Designing a nanobody against a phage tail assembly protein

Target, a phage tail assembly protein or one domain of it: MVQVRVHETPSAVAESPVKSDQVRDASGRVITLRELDPVQESRLTVAVGPEMAINVMYMNMYAFPAAAVADIDGEEYPLPQNPKQIEGMLAILGKSGLKAISASLRARAKDEDDEATATAAKN

Starting nanobody, numbered sequentially along the chain: QVQLQESGGGLVQPGGSLRLSCAASGSSFSFSYMGWYRQAPGKQRELVAAIVLGILIGYADSVKGRFTISRDNAKNTVYLQMNSLKPEDTAVYYCTAATSGYAGEYWGQGTQVTVSS

In silico complex, binder last:
């Protein structure tokens, strides 16, 4: 008697899925992002100081991405309160973390822009 | 899509004045940042003036006291009043705006300002 068994290939253990407010960077860290409200944006503007706050390239490339980090692998981070804390977060993120956050922020902005355009077209 | 359109550039004699305007279209966004940069031939683009959160106003040292930035939130329009113009103010002036630091900024196509006798 020949017994033939069909084995399903064991599924690879998948990493836990990320939530909609999270990104996974190239090093595998799960970064939870906060959305800044106007009060928090005002606080960030104070934190960077008036000379850097008017530099839109610095704010978009570095300050806002650093401020967006709420949590990395379960470790919570508050909104940065000074340039040293911004630099500290950038050092923690490195190129991989910053790239993942920047890509996520650009994707969110595109979705909002597309919805605004669609709403205008309906009117 | 958001589009920024500059206007008001031109040729002016030293000591003269120009008023630049930049209107945002294609969006109902409230911009937290609006500002002006300029680029002279052979030079890097440099900040001229900006309004952040409607309250923080900054100017490059070279234009303080001569240039005034203002904005009309209802029209999503930013203005640059340029007085006492000098030949070194000759540049292409670019409008920029941002709704949030998460996504980057928008740029206009630029308007030429030429200050020459």
């Amino acid at each position: 008697m020949v017994q033939v068994r069909v084995h399903e290939t064991p599924s690879a253990v998948a990493e836990s899925p990320v939530k909609s407010d999270q990104v996974r960077d190239a090093s595998g860290r799960v970064i939870t992002l906060r959305e800044l409200d106007p009060v928090q944006e005002s606080r960030l503007t104070v934190a960077v100081g008036p000379e850097m706050a008017i530099n839109v390239m610095y704010m978009n490339m570095y300050a806002f991405p650093a401020a967006a980090v709420a949590d990395i692998d379960g470790e919570e981070y508050p909104l940065p309160q000074n340039p040293k804390q911004i630099e500290g977060m950038l050092a923690i993120l490195g190129k991989s973390g910053l790239k993942a956050i920047s890509a996520s922020l650009r994707a969110r902005a595109k979705d909002e822009d597309d919805e605004a355009t669609a709403t205008a077209a309906k009117n | 899509q958001v589009q920024l359109q500059e206007s008001g550039g031109g040729l002016v004699q030293p000591g003269g004045s120009l008023r630049l305007s930049c209107a945002a279209s294609g969006s109902s966004f409230s911009f937290s940042y609006m500002g002006w940069y300029r680029q002279a031939p052979g030079k890097q683009r440099e900040l001229v003036a900006a309004i952040v959160l409607g309250i923080l106003i900054g100017y490059a040292d070279s234009v303080k006291g001569r240039f005034t930035i203002s904005r009309d939130n209802a029209k999503n329009t930013v203005y640059l009043q340029m007085n006492s113009l000098k030949p070194e103010d000759t540049a292409v002036y670019y409008c920029t705006a941002a709704t949030s630091g998460y996504a980057g900024e928008y740029w206009g196509q630029g308007t030429q300002v030429t200050v020459s006798s």

All structures and effects on binding described here are computed predictions, not measurements.

Step 1. Problem: What do S100F and G104L do in the nanobody's CDR3? Solution: Computed binding goes up, and the pair enters the incumbent, the leading design. S100 only grazes target E41, whereas F100 rests against target M59 and F64. L104 loses the glycine's backbone hydrogen bond to target N60, while binder Y102 gains contact with target R108. Covering nonpolar surface may help, but neither mutation is tested alone.

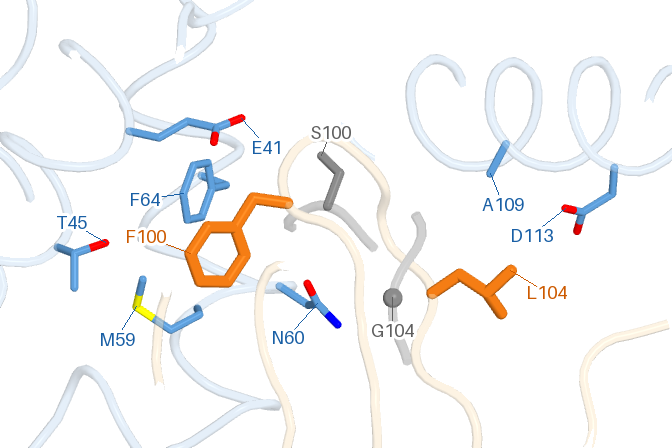
S100F and G104L near target E41, M59, N60 and F64, with old side chains gray, new ones orange and target residues blue. Here and below, any dashes link polar atoms that lie close in one sampled model; the text goes by what most predictions agree on, which may be fewer bonds.

Step 2. Problem: How does G58S in CDR2 fare? Solution: It is computed to be strongly unfavorable and is dropped. G58 lightly touches target I54, and with serine no reliable complex is predicted. The site may need glycine's small size or backbone freedom.

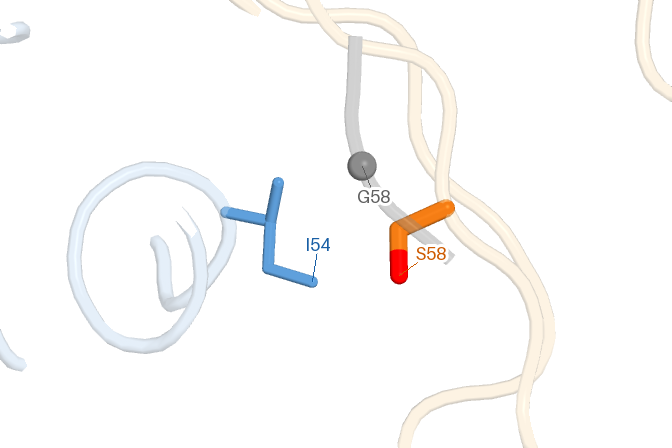
G58S beside target I54.

Step 3. Problem: What follows from L53W in CDR2 with A103P in CDR3? Solution: Computed binding goes down sharply, so the incumbent stays. L53 lies against target T45, and A103 skims target N60, S102, L105 and R106. The variant's placement is uncertain, and either tryptophan's bulk or proline's rigidity could be responsible.

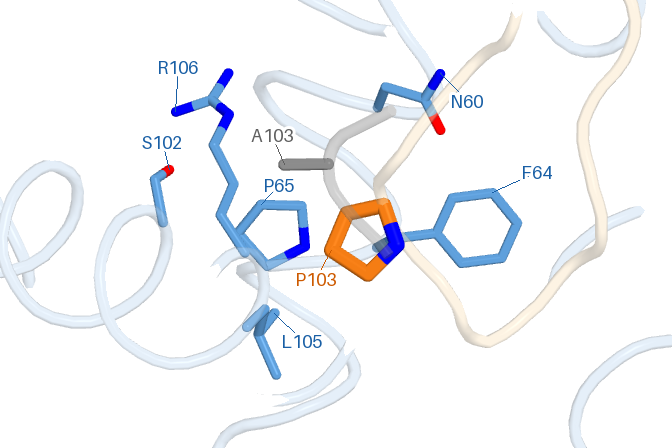
A103P near target N60, S102, L105 and R106.

Step 4. Problem: What about Y59F in CDR2 with Y102E in CDR3? Solution: The pair is computed to be very unfavorable and is discarded. Y59 hardly reaches target I54, but Y102 lies along target R108, A109 and E112, hydrogen-bonding to E112. No dependable pose emerges. Trading that ring for an acid near target E112 is the likelier cause, though unproven.

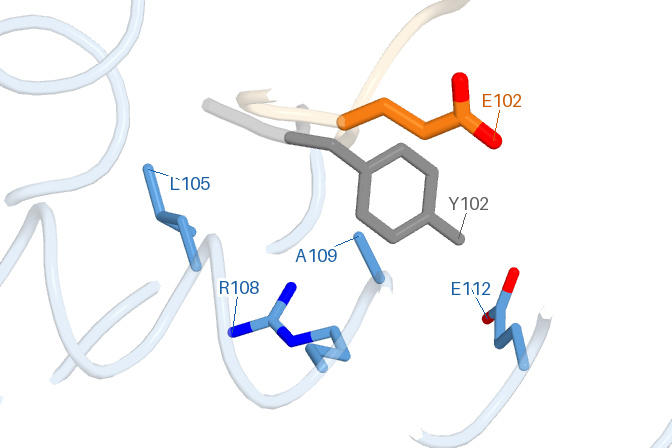
Y102E, overlaid on the earlier design's pose, with target R108, A109 and E112.

Step 5. Problem: How do L56S in CDR2 and F100Y in CDR3 affect the design? Solution: Computed binding goes down, and neither is kept. L56 contacts target P50, and F100 contacts target M59 and F64. Both mutations bring hydroxyls to nonpolar surfaces, which may be costly, but the variant's pose is too uncertain to tell.

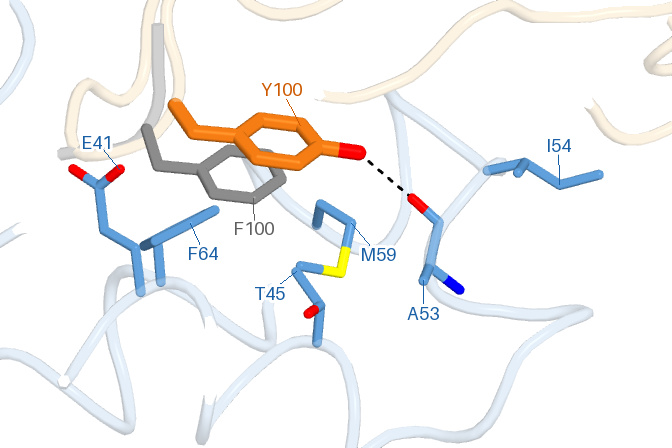
F100Y near target M59 and F64.

Step 6. Problem: What happens with G101R and E105D in CDR3? Solution: Together they are computed to be favorable and join the incumbent. G101 only brushes target F64 and L105, whereas R101 forms a salt bridge with target E35. The shorter D105 preserves the hydrogen bond to target N60, a residue that binder F100 now also touches. The charge pairing may contribute, but its share is not isolated.

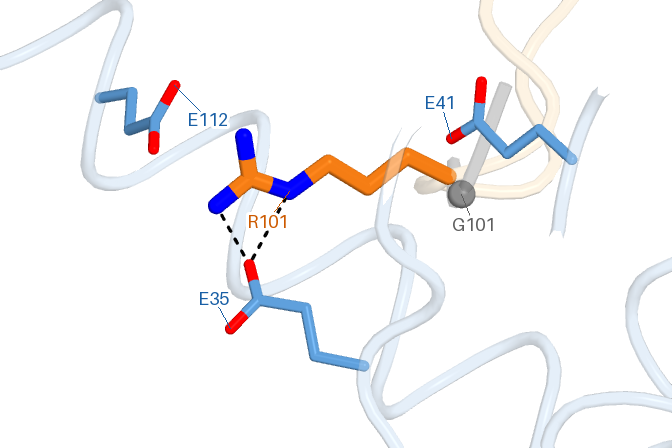
G101R with target E35, E41 and E112.

Step 7. Problem: What is the effect of L104Y in CDR3? Solution: Computed binding goes down, so leucine stays. Both side chains meet target R106 and A109, but the backbone hydrogen bond that L104 now makes to target N60 disappears. Binder F29 leaves target A109 and D113, while binder S32 gains a hydrogen bond to target E41. The larger ring may shift the surrounding loops.

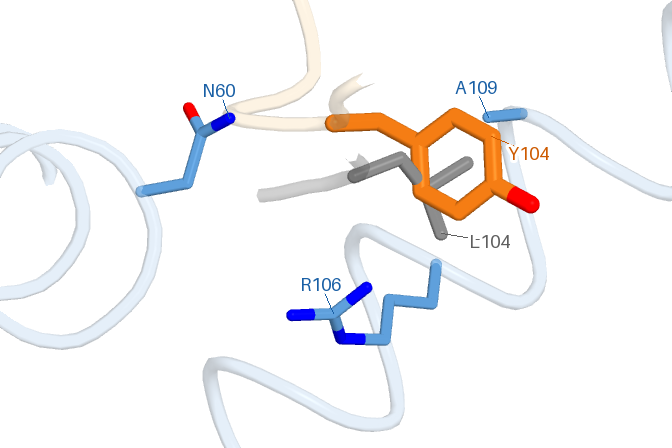
L104Y beside target N60, R106 and A109.

Step 8. Problem: How does L53Y in CDR2 compare with the incumbent? Solution: It is computed to be favorable and is carried forward. Leucine touches target S42 and T45, while tyrosine covers target E41 and T45, leaving S42 to binder I55. Binder Y102 gains a backbone-to-backbone hydrogen bond with target R106, although binder L104 loses its bond to target N60. A ring with a polar tip plausibly suits this partly polar helix face.

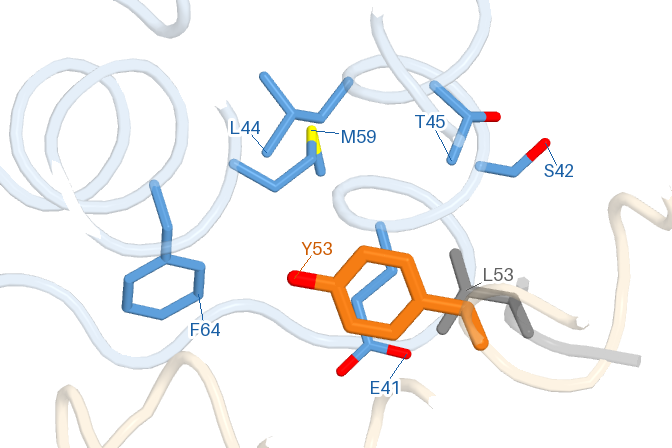
L53Y against target E41, S42 and T45.

Step 9. Problem: What comes of G58T in CDR2 with L104Q in CDR3? Solution: Computed binding goes down steeply, and both are set aside. G58 sits at the edge of target I54 and L104 against target R106, but the variant cannot be placed reliably. Given step 2, losing the glycine could be enough, so glutamine's effect is unknown.

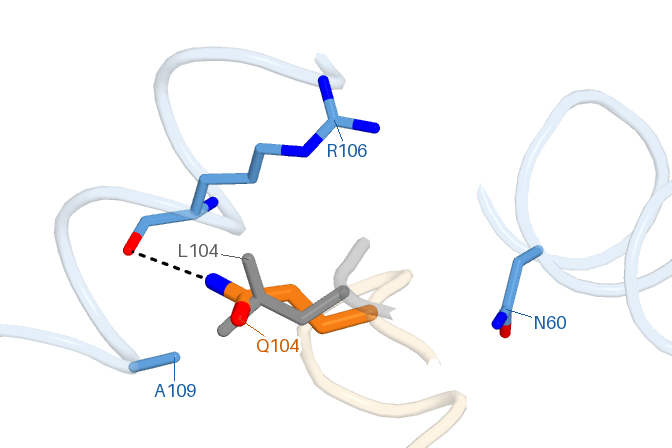
L104Q near target N60, R106 and A109.

Step 10. Problem: What does Y102K do in CDR3? Solution: This mutation is computed to be highly unfavorable, and tyrosine remains. Y102 spans target R108, A109 and E112, and with lysine no trustworthy complex is predicted. Lysine could in principle pair with target E112, but it lacks the flat ring this patch appears to prefer.

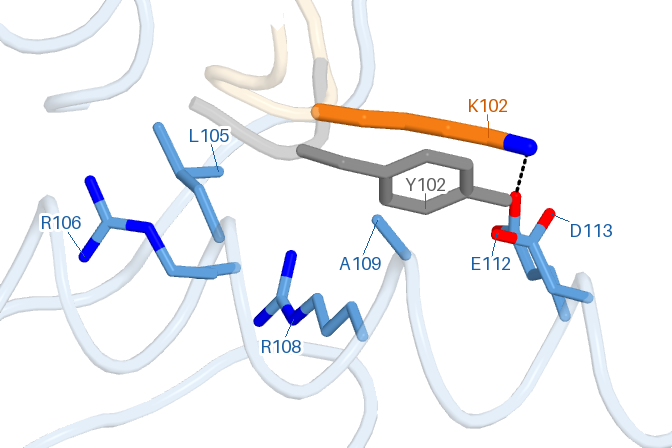
Y102K with target R106, R108, A109 and E112.

Step 11. Problem: How does L104Y fare now that the binder carries Y53? Solution: Computed binding goes down by a wide margin, leaving the incumbent unchanged. Tyrosine keeps leucine's contact with target R106, adds target A109 and makes a backbone hydrogen bond to target N60. Elsewhere, binder I55 leaves target S42 and binder S28 loses a hydrogen bond to target D113. Tyrosine fares poorly both with and without the N60 bond, so that bond cannot explain both results.

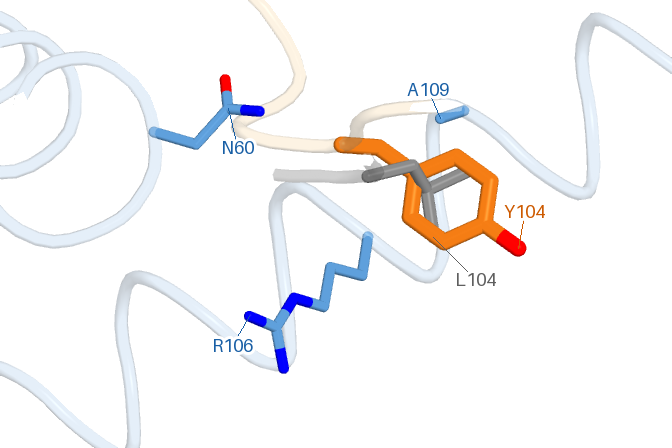
L104Y among target N60, R106 and A109.

Step 12. Problem: What results from T99D and A103G in CDR3? Solution: Computed binding goes up, and both pass into the incumbent. Binder position 99 only grazes target N60 before and after. G103 retains alanine's backbone hydrogen bond to target R106 but gives up contact with target S102 and L105. Binder R101 loses its salt bridge, and binder Y102 its hydrogen bond to target E112. The contacts do not explain the gain.

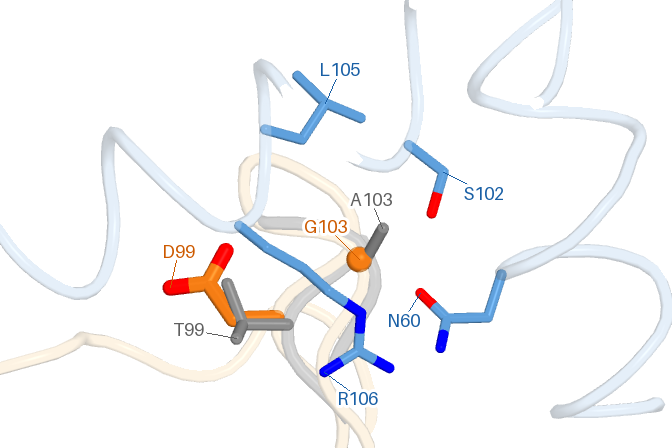
A103G and T99D near target N60, S102, L105 and R106.

Step 13. Problem: How do A98M and Y102P in CDR3 perform? Solution: They are computed to be strongly unfavorable and are dropped. A98 scarcely meets target V56, while Y102 supplies both its ring and a backbone hydrogen bond to target R106. The variant has no credible pose. Proline removes the ring and the backbone NH, a plausible cause, though methionine may also contribute.

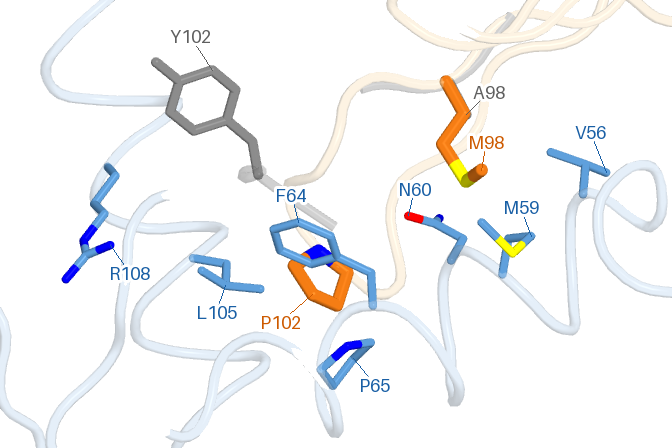
Y102P and A98M, overlaid on the earlier design's pose, with target V56, L105 and R108.

Step 14. Problem: What happens with Y33R in CDR1 and Y53K in CDR2? Solution: Computed binding goes far down, and both tyrosines stay. Y33 lies against target I54 and V56 and hydrogen-bonds to the I54 backbone, while Y53 covers target E41 and T45. The variant's position is unresolved. Flexible, charged chains probably replace these rings poorly, though their effects cannot be separated.

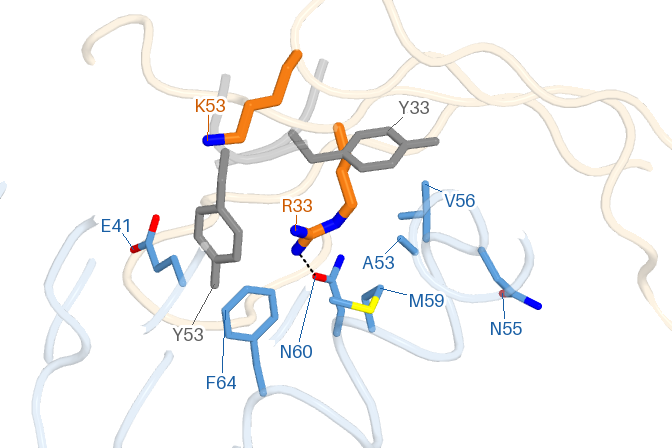
Y33R and Y53K near target E41, A53, N55 and V56.

Step 15. Problem: What does Y102F change in CDR3? Solution: Computed binding is essentially level, and the incumbent keeps tyrosine. Phenylalanine makes the same contacts with target R108, A109 and E112 and the same backbone bond to target R106. Set beside step 10, this suggests that the ring matters and the hydroxyl is dispensable.

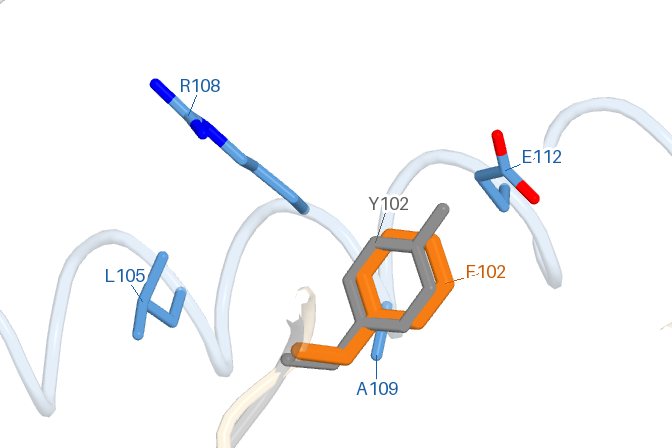
Y102F against target R108, A109 and E112.

Step 16. Problem: What is the effect of V52I in CDR2? Solution: It is computed to be unfavorable, so valine is retained. V52 touches target I54, whereas isoleucine meets target A53. Binder I55 gains target T45, but binder Y53 loses target E41 and binder L56 loses target P50. The extra carbon seems to nudge the loop out of a close fit.

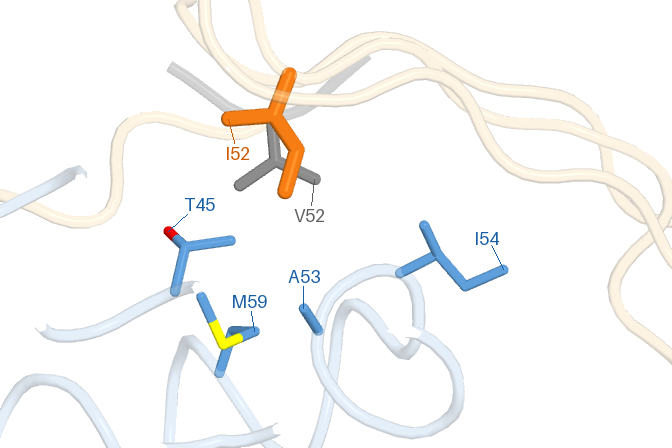
V52I near target T45, A53 and I54.

Step 17. Problem: What follows from L56I in CDR2 with D99N in CDR3? Solution: Computed binding goes down markedly, and neither is adopted. L56 nestles against target P50, A53 and I54, while I56 holds no lasting target contact. Binder I55 also leaves target S42. N99, like D99, just skims target N60. Isoleucine's branching near the backbone may spoil the fit, though the lost charge could matter too.

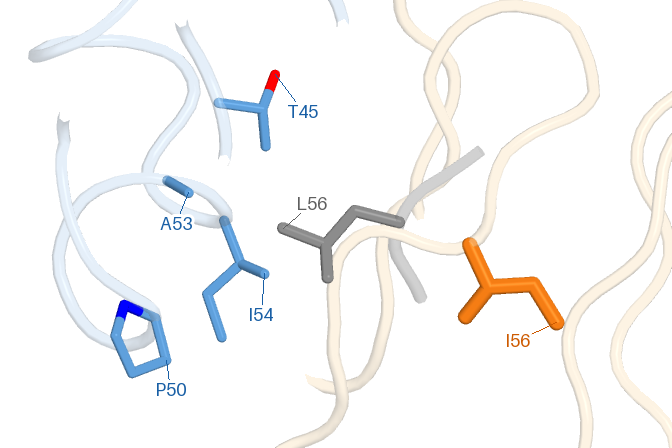
L56I beside target P50, A53 and I54.

Step 18. Problem: What about Y53R in CDR2 with F100S in CDR3? Solution: The combination is computed to be very unfavorable, and the incumbent stands. It removes the rings covering target E41 and T45 and target M59, N60 and F64, and no convincing complex is predicted. Either loss could account for this.

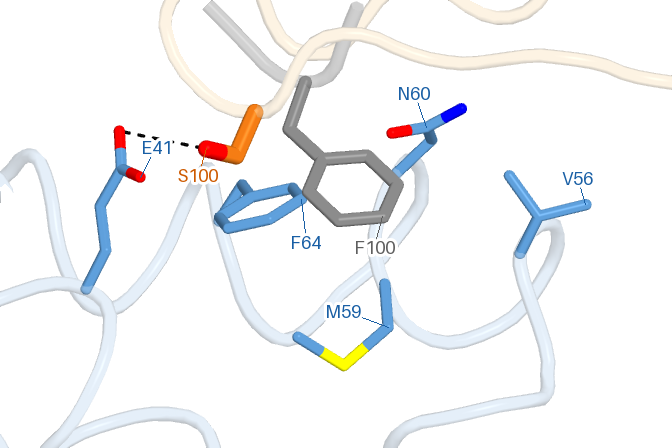
F100S near target M59, N60 and F64.

The best design overall is the incumbent from step 12, carrying L53Y, T99D, S100F, G101R, A103G, G104L and E105D. Its interface is confidently modelled, and its computed binding is far above that of the start.

Final nanobody: QVQLQESGGGLVQPGGSLRLSCAASGSSFSFSYMGWYRQAPGKQRELVAAIVYGILIGYADSVKGRFTISRDNAKNTVYLQMNSLKPEDTAVYYCTAADFRYGLDYWGQGTQVTVSS

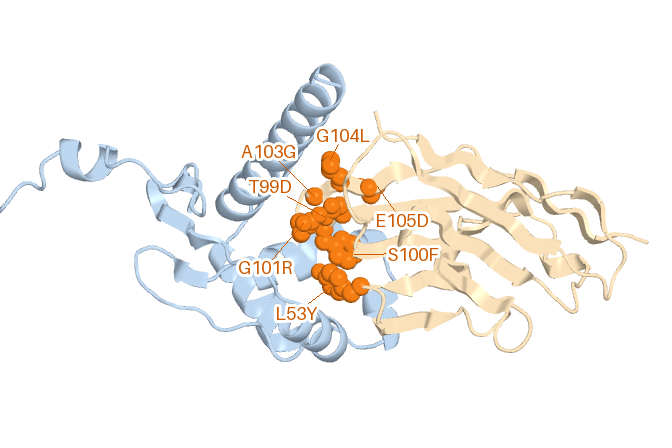
The whole final complex, with the target pale blue, the binder pale orange and side chains that differ from the start as orange spheres.

The predictions favor a close, largely nonpolar fit around target I54 and V56, supplied by binder Y33, Y37, L47, A50, V52, L56 and W107, with both tyrosines hydrogen-bonding to the target backbone. They also favor aromatic rings at binder positions 53 (tyrosine, on target E41 and T45), 100 (phenylalanine, on target M59, N60 and F64) and 102 (tyrosine or phenylalanine, on target R108, A109 and E112). The backbone of binder Y102 and G103 bonds to target R106, and binder D105 bonds to target N60.

The predictions argue against serine at binder position 58, isoleucine at 52, lysine at 102 and tyrosine at 104. Evidence from paired mutations also cautions against proline in CDR3, replacing binder L56, and swapping interface rings for charged or small polar side chains.